# Editing a nanobody against a PadR-like regulator

The surface that the binder covers has two parts: a loop at the very start of the target chain, and one face of a helix near its far end. The target is a bacterial transcriptional regulator of the PadR-like family, and the binder is a nanobody of 123 residues.

Target sequence: MAHSIADPPTQPLTESTFCILAALSEPRHGYAVMQWVAEATAGRVKLGPGTLYGALTGLQDKGLIVPAGEREEGAERRKVYALTERGRSALTAEVARLDGLHALGLRALETLGGGR

Starting nanobody: QVQLQESGGGLVQPGGSLRLSCAASGDNFEIVAGGWYRQAPGHQRELVAVKIGERIILYTESVKGRFTISRDNARKMVYLQMNSLKPEDTAVYYCNALPGDLDAPGWVVYDYWGQGTQVTVSS

Here is the predicted structure of the unmutated complex.
């Protein structure tokens, strides 16, 4: 009953969603998430404000993040977010999936490199 | 349905060692991430060590070089070898496991928790 009610809710994470969850390994407000992701990916992943707001709202609706207080930044009060336990689990599951794909890829490359 | 049972906690002198074990029971699953968290009185539960997939191992900084996580997939066991224990390692240690169902890709990401085992390192 309780277990079977939990729909299989997730596809593999998009790269943007993965990066947002990773940035929220420490509580951060949205602008800090954008900055963190850009720095952590050397600019490969860039989040616009509209895209970020939509993603944060969706992640909160799915129970993967929650508000974790507010922080004053100059003249503004900014909502801070943090991962929930479900958010940590989703990030962990994606890391495990990527690890499996990485191992698969290495095996394929070894086959190609074996002088075939 | 997965259930986790920890064992191996206890009272130990500083500098001593303990080995925690976590037995996962249930059918038709594999452990895709298994780990240990701890909670001291007045603190939030914190990661100690986790093994993710086949190769990724993470430790919190304060235990690196002293603790070793391992996993036996065939027996569905997760272990934590704790050496050179310090009073600040005193906490309830919880096993955590994220199961995967080989027949149900995109399965819901619920992890499971054990009941906890007390580790006390008296100064």
């Amino acid at each position: 009953m309780a277990h079977s009610i939990a729909d299989p809710p997730t596809q593999p994470l998009t790269e943007s969603t993965f990066c947002i969850l990773a940035a929220l390994s420490e509580p951060r407000h949205g602008y800090a998430v954008m900055q963190w992701v850009a720095e952590a990916t050397a600019g490969r992943v860039k989040l616009g404000p509209g895209t970020l707001y939509g993603a944060l709202t969706g992640l909160q609706d799915k129970g993967l993040i929650v508000p974790a207080g507010e922080r004053e930044e100059g003249a503004e009060r900014r909502k801070v977010y943090a991962l929930t336990e479900r958010g940590r689990s989703a990030l962990t599951a994606e890391v495990a999936r990527l690890d499996g794909l990485h191992a698969l890829g290495l095996r394929a490359l070894e086959t190609l490199g074996g002088g075939r | 349905q997965v259930q986790l049972q920890e064992s191996g906690g206890g009272l130990v002198q500083p500098g001593g060692s303990l080995r925690l074990s976590c037995a996962a029971s249930g059918d038709n699953f594999e452990i895709v991430a298994g780990g240990w968290y701890r909670q001291a009185p007045g603190h939030q539960r914190e990661l100690v060590a986790v093994k993710i997939g086949e190769r990724i191992i993470l430790y919190t900084e304060s235990v690196k070089g002293r603790f070793t996580i391992s996993r036996d997939n065939a027996r569905k066991m997760v272990y934590l070898q704790m050496n050179s224990l310090k009073p600040e390692d005193t906490a309830v240690y919880y096993c955590n496991a994220l199961p995967g169902d080989l027949d149900a890709p995109g399965w819901v990401v619920y992890d499971y928790w054990g009941q906890g085992t007390q580790v006390t390192v008296s100064s």

Every structure and outcome here is a prediction from a structural model, plausible but not verified by experiment. Nanobody residues are numbered sequentially, without an antibody numbering scheme. Each round edits the nanobody and compares the result with the working design, the best one so far. At the outset this is the starting nanobody, which the model cannot place reliably on the target.

## Asn96 to Tyr

Consider Asn96 to Tyr in CDR3, where no contacts can yet be assigned. Does it raise, lower, or preserve binding?

It is predicted to lower it, and the edit is dropped. A small amide becomes a bulky ring, but the nanobody's position stays uncertain, so the cause is unknown and the comparison tentative.

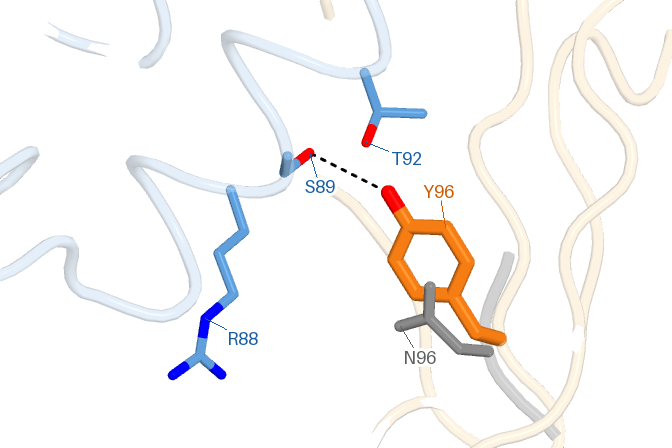
Asn96 to Tyr with target Arg88, Ser89 and Thr92, showing the old side chain in gray, the new one in orange and target residues in blue. Dashes in these pictures mark polar contacts in a single prediction; the text counts only contacts that most of the models share.

## Arg55 to Gln

Arg55, in CDR2, has no established partner. Is Arg55 to Gln positive, negative, or null for affinity?

Negative, the model suggests, so Arg55 stays. Glutamine removes the positive charge, but with neither version reliably placed, no contact explains the result.

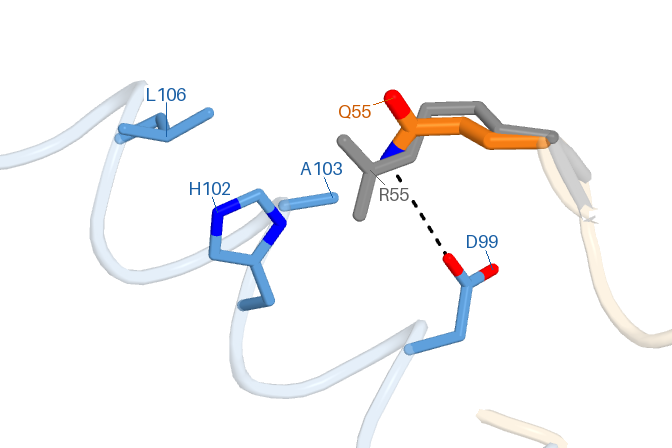
Arg55 to Gln with target Asp99, His102, Ala103 and Leu106.

## Tyr112 to Asn

The contacts of Tyr112, in CDR3, are likewise unknown. Does the Tyr112 to Asn variant enhance binding?

No, it is predicted to reduce binding and is set aside. Losing an aromatic surface may matter, though the placement remains too uncertain to tell.

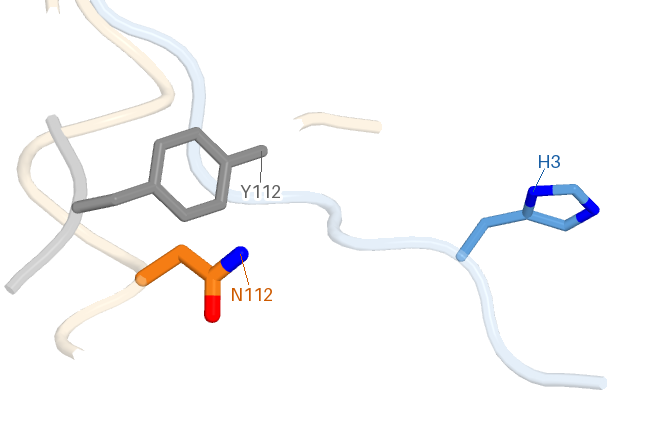
Tyr112 to Asn with target His3.

## Gly53 to Asn and Asp111 to Ser

Consider Gly53 to Asn in CDR2 together with Asp111 to Ser in CDR3, neither with known contacts. Does the pair raise, lower, or preserve binding?

It lowers predicted binding, and neither edit is kept. There is still no dependable complex to inspect, and the two effects cannot be separated.

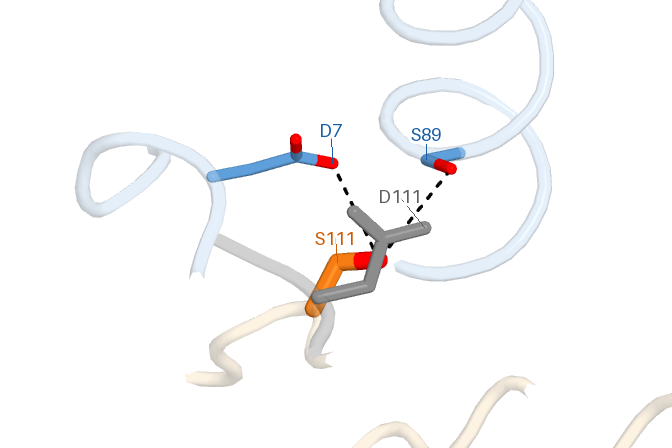
Asp111 to Ser with target Asp7 and Ser89, the old binder overlaid on the new pose.

## Ile56 to Val

Ile56, in CDR2, has no assigned contacts. Would Ile56 to Val be positive, negative, or null for affinity?

Null, most likely: the prediction hardly moves, and Ile56 stays. Valine only grazes target Val95 and Asp99, and trimming one carbon from a branched hydrophobic side chain probably changes little.

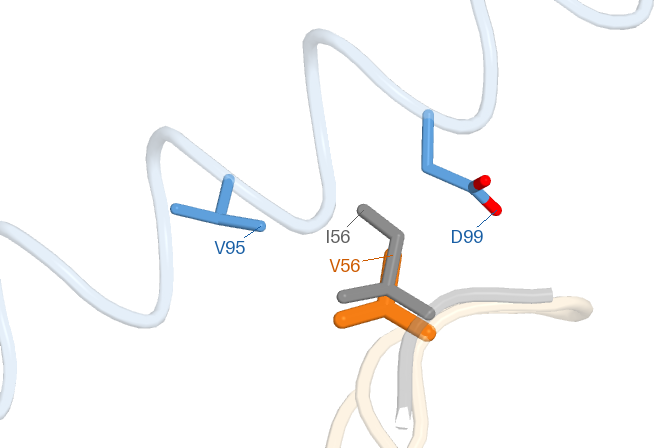
Ile56 to Val with target Val95 and Asp99.

## Arg55 to His

Arg55 is still without a known partner. Does the Arg55 to His variant enhance binding?

Yes, it enhances predicted binding and becomes the working design. His55 lies against target Asp99 and hydrogen-bonds to it, with a further bond involving the backbone. Glutamine can also form hydrogen bonds yet fared worse, so the advantage may lie in holding polar groups on a compact, rigid ring.

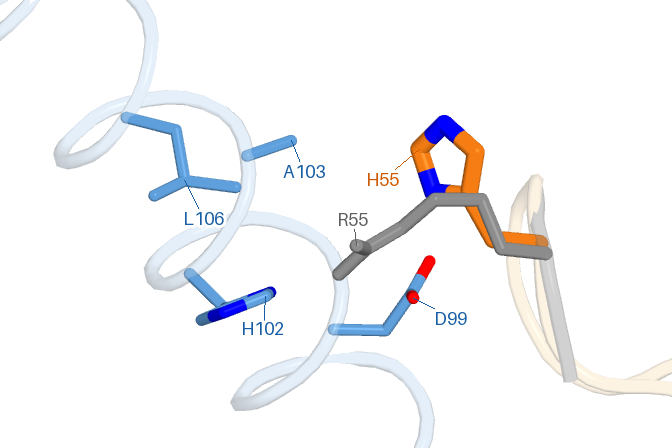
Arg55 to His with target Asp99, His102, Ala103 and Leu106.

## Trp107 to Ile

Consider Trp107 to Ile in CDR3, where the tryptophan rests on target Pro9, Gln11 and Pro12. Does it raise, lower, or preserve binding?

It roughly preserves predicted binding, and Trp107 stays. Isoleucine only brushes target Pro9 and Thr10, which suggests that this design depends little on the large ring.

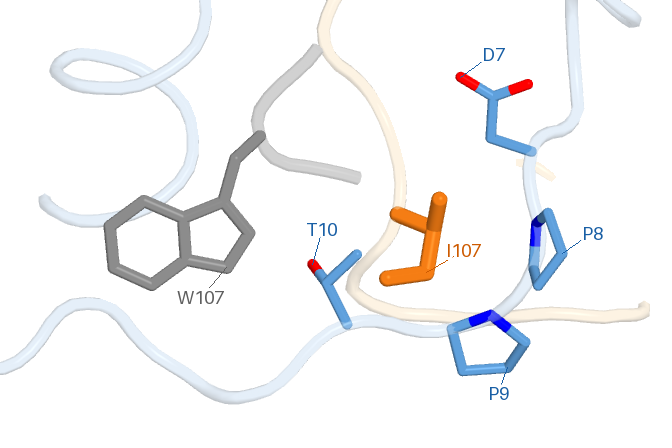
Trp107 to Ile with target Asp7, Pro8, Pro9 and Thr10, the old binder overlaid on the new pose.

## Leu98 to Glu

Leu98, in CDR3, sits against Thr92 and Ala93 on the target helix. Is Leu98 to Glu positive, negative, or null for affinity?

Strongly negative, by prediction, and the edit is dropped. The model can no longer place the nanobody reliably. These small, uncharged target residues suit a hydrophobic partner, whereas a carboxylate would probably have to shed water with little in return.

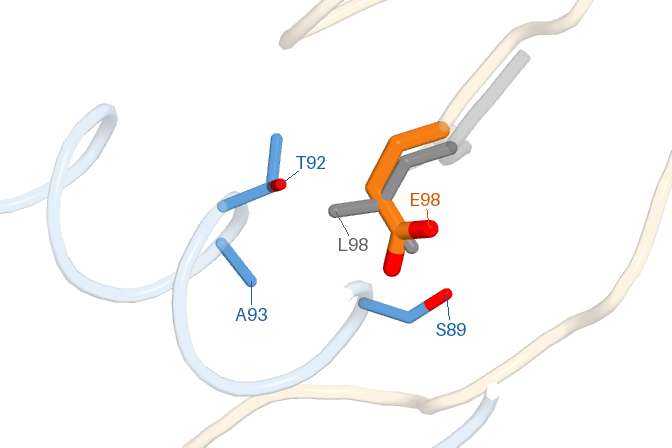
Leu98 to Glu with target Ser89, Thr92 and Ala93.

## Trp107 to Arg

Trp107 still covers target Pro9, Gln11 and Pro12. Does the Trp107 to Arg variant enhance binding?

No, predicted binding is essentially unaltered, and the edit is not kept. The nanobody moves, and arginine retains contact with target Pro9. Since isoleucine is tolerated too, this position seems permissive in the present design.

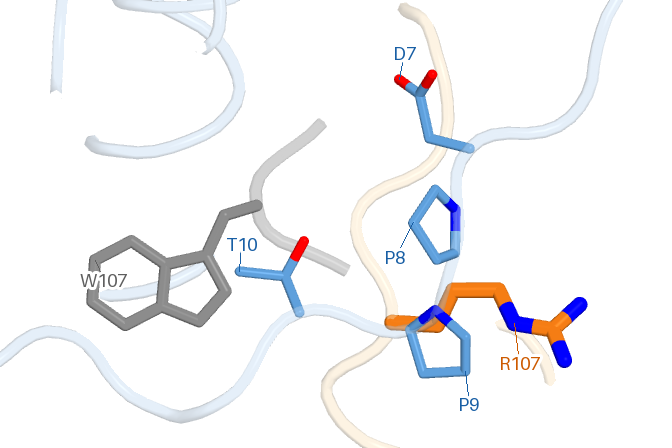
Trp107 to Arg with target Asp7, Pro8, Pro9 and Thr10, the old binder overlaid on the new pose.

## Gly100 to Glu and Asp111 to Ser

Consider Gly100 to Glu with Asp111 to Ser, both in CDR3. Gly100 has no consistent contact. Asp111 forms a salt bridge with target Arg88 and a hydrogen bond to target Ser89, and lies near the like charge of target Glu85. Does the pair raise, lower, or preserve binding?

It raises predicted binding greatly, and both edits enter the working design. Ser111 hydrogen-bonds to target Glu85, while Glu100 just reaches target Gln11. As the nanobody resettles, its Leu98 meets target Ser89, its Trp107 meets target His3, and its Gly106 forms a backbone-to-backbone hydrogen bond with target Thr10.

Relieving the repulsion may outweigh losing the salt bridge. Neither edit is tested alone, however, and Asp111 to Ser was also part of an earlier losing pair.

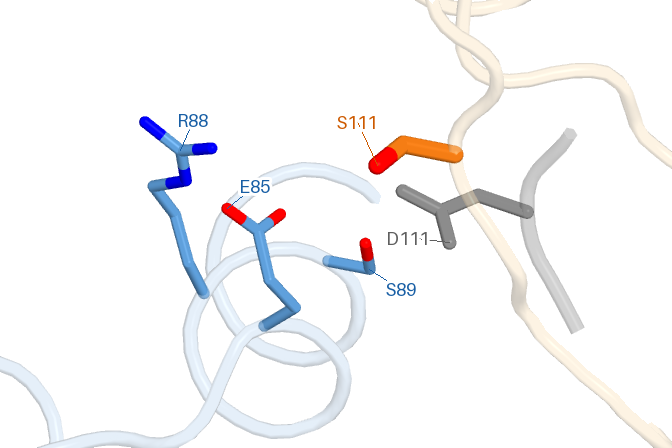
Asp111 to Ser with target Glu85, Arg88 and Ser89.

## Val109 to Thr

Val109, in CDR3, touches target Ala93. Would Val109 to Thr be positive, negative, or null for affinity?

Negative, according to the model, so valine stays. Threonine contacts target Pro9 instead, and the nanobody loses hydrogen bonds from Tyr110 to target Asp7 and from Ser111 to target Glu85. The two side chains are similar in shape, so the likely trouble is a hydroxyl where a methyl suited the nonpolar surface.

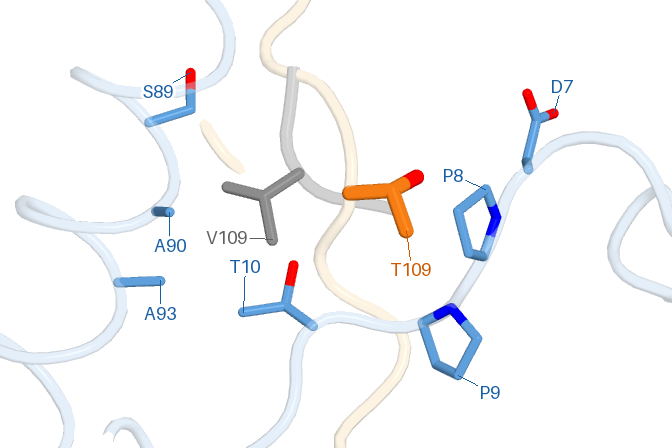
Val109 to Thr with target Asp7 through Thr10, Ser89, Ala90 and Ala93.

## Glu30 to Arg

Glu30, in CDR1, makes no lasting contact with the target. Does the Glu30 to Arg variant enhance binding?

Yes, binding is predicted to improve, and the edit is carried forward. Arg30 makes no lasting contact either, but the nanobody repositions. Its Val32 reaches target Ala96, and Trp107 trades target His3 for Gln11 and Pro12. Hydrogen bonds from Gly106 to target Thr10 and from Tyr110 to target Asp7 disappear. The charge reversal seems to act indirectly, in a way these contacts do not explain.

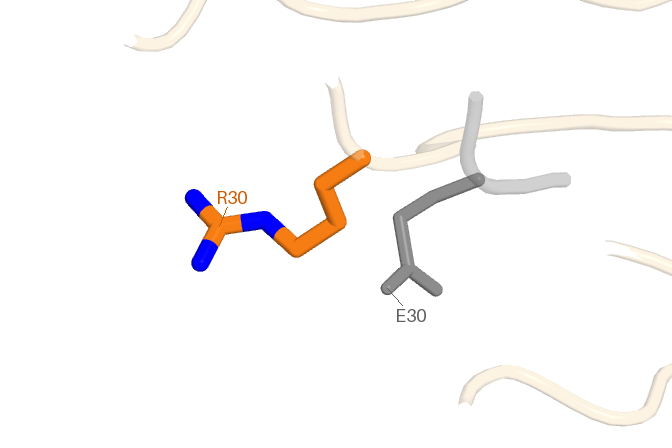
Glu30 to Arg, with no target residue near enough to be drawn.

## Pro105 to Glu

Consider Pro105 to Glu in CDR3, where the proline has no regular target partner. Does it raise, lower, or preserve binding?

It lowers predicted binding and is dropped. Glu105 gains a salt bridge with target Lys62, and in a changed orientation the nanobody's Leu102 and Gly106 engage the target loop. However, Val32 leaves target Ala96, and Trp107 leaves target Pro12 and Arg97. Proline may hold CDR3 in a shape worth more than the new charge pair.

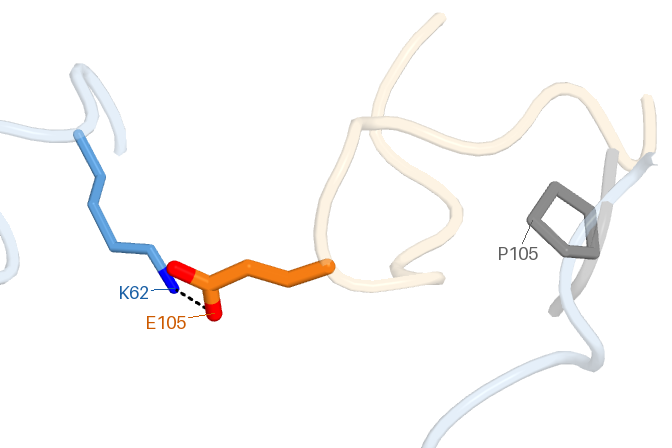
Pro105 to Glu with target Lys62, the old binder overlaid on the new pose.

## Glu54 to His and His55 to Phe

In CDR2, Glu54 makes a backbone hydrogen bond to target Asp99, which His55 both touches and hydrogen-bonds. Taken together, are Glu54 to His and His55 to Phe positive, negative, or null for affinity?

Strongly negative in the model, and both are discarded. His54 hydrogen-bonds to target Asp99 and touches Ala103. Phe55 makes a backbone hydrogen bond to target Asp99 and spreads across it and His102, Ala103 and Leu106. Meanwhile the nanobody moves: Trp107 slides from target Gln11 and Pro12 to Pro9, Tyr110 engages target Arg86, and Leu98 loses target Ser89. The extra local contact may come at the expense of the overall fit, though neither edit can be blamed alone.

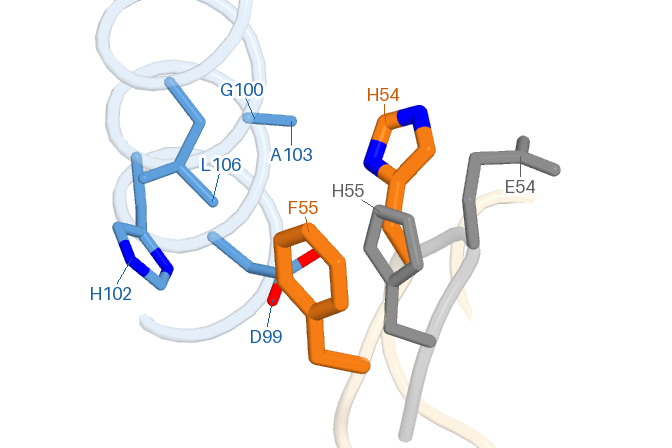
Glu54 to His and His55 to Phe with target Asp99, Gly100, His102, Ala103 and Leu106.

## Tyr110 to Phe

Tyr110, in CDR3, leans on target Ile5 and Pro9. Does the Tyr110 to Phe variant enhance binding?

No, it is expected to reduce binding, so tyrosine stays. Phenylalanine keeps target Ile5 but swaps Pro9 for Arg86. The nanobody's Val108 gains target Ala93, while Val32 loses target Ala96 and Trp107 loses target Gln11 and Pro12. The hydroxyl may help orient the ring, although it has no identified hydrogen bond to the target in the working design.

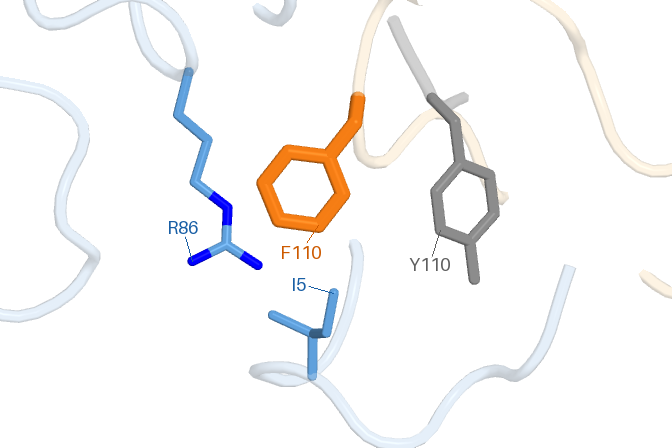
Tyr110 to Phe with target Ile5 and Arg86, the old binder overlaid on the new pose.

## Gly53 to Ser and Tyr110 to Arg

Consider Gly53 to Ser with Tyr110 to Arg. Gly53 skims target Ala96 and Asp99, and Tyr110 rests on target Ile5 and Pro9. Does the pair raise, lower, or preserve binding?

It lowers predicted binding sharply and is not kept. Ser53 touches and hydrogen-bonds to target Asp99, while Arg110 retains only target Pro9. The nanobody also loses the hydrogen bond from Tyr37 to target Arg88 and the backbone bond from Glu54 to target Asp99. Crowding at position 53, loss of the ring at 110, or both could be responsible.

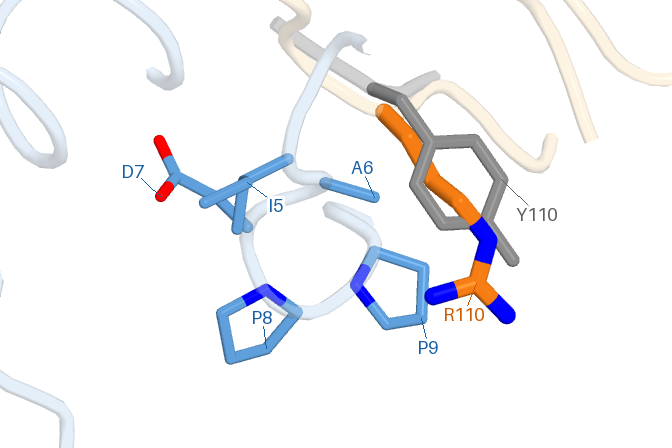
Tyr110 to Arg with target Ile5 through Pro9.

## Arg30 to Glu and Trp107 to Tyr

Arg30 has no consistent contact, while Trp107 now spans target Gln11, Pro12, Ala96 and Arg97. Are Arg30 to Glu and Trp107 to Tyr jointly positive, negative, or null for affinity?

Negative, the model predicts, and the working design stands. Glu30 finds no steady partner, and Tyr107 lies against target Pro8. In the altered arrangement, the nanobody's Gly106, Val108 and Val109 find new partners, but Val32 loses target Ala96, and Val109 loses target Ala93 and a backbone hydrogen bond to Thr10. Undoing the helpful edit at position 30 could account for the decline, so the tyrosine's share is unclear.

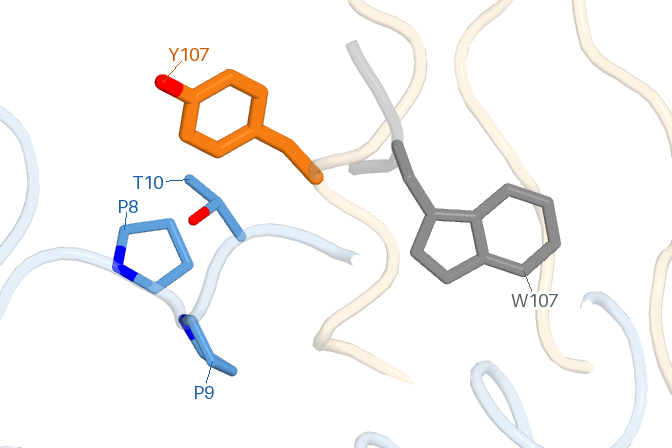
Trp107 to Tyr with target Pro8, Pro9 and Thr10, the old binder overlaid on the new pose.

## The resulting design

The best design carries Glu30 to Arg, Arg55 to His, Gly100 to Glu and Asp111 to Ser. It is predicted to bind far better than the starting nanobody, and its interface is modelled with confidence.

Final nanobody: QVQLQESGGGLVQPGGSLRLSCAASGDNFRIVAGGWYRQAPGHQRELVAVKIGEHIILYTESVKGRFTISRDNARKMVYLQMNSLKPEDTAVYYCNALPEDLDAPGWVVYSYWGQGTQVTVSS

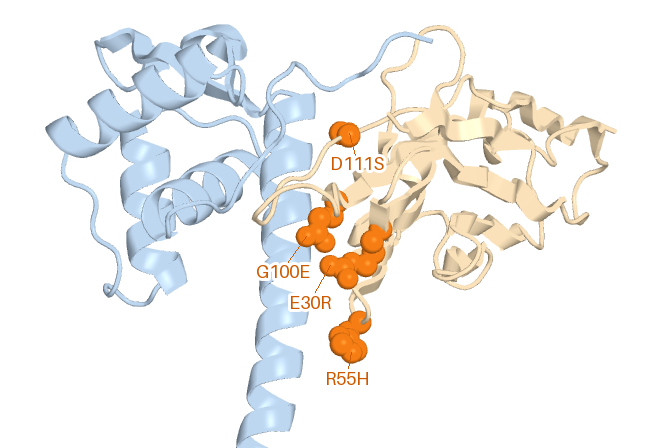
The whole final complex, with the target in pale blue, the binder in pale orange and side chains that differ from the start as orange spheres.

## What does this target want from a binder?

The predictions favor a binder that holds the helix and the loop together. Along the middle of the helix, they favor hydrophobic side chains: nanobody Leu98 over target Ser89, Thr92 and Ala93, Val109 against target Ala93, and Ile52 and Val32 around target Ala96.

The charged residues flanking this patch take polar partners. Target Asp99 is held by nanobody His55 and a backbone bond involving Glu54, and target Arg88 by nanobody Tyr37 and Asn96. Neutral Ser111, near target Glu85, ends up hydrogen-bonded to target Ser89, though its benefit appears only alongside Glu100.

On the loop, the predictions favor Tyr110 against target Ile5 and Pro9, and backbone bonding between Val109 and target Thr10. Trp107 bridges loop and helix, although an earlier design tolerates isoleucine or arginine there. Arg30 and Pro105 are preferred to glutamate despite having no steady target contact.

The predictions argue against a charge at nanobody position 98, a hydroxyl at 109, and losing the tyrosine at 110. They also caution against judging an edit by its own new contacts, since an added salt bridge or a wider patch of packing can accompany a poorer fit elsewhere.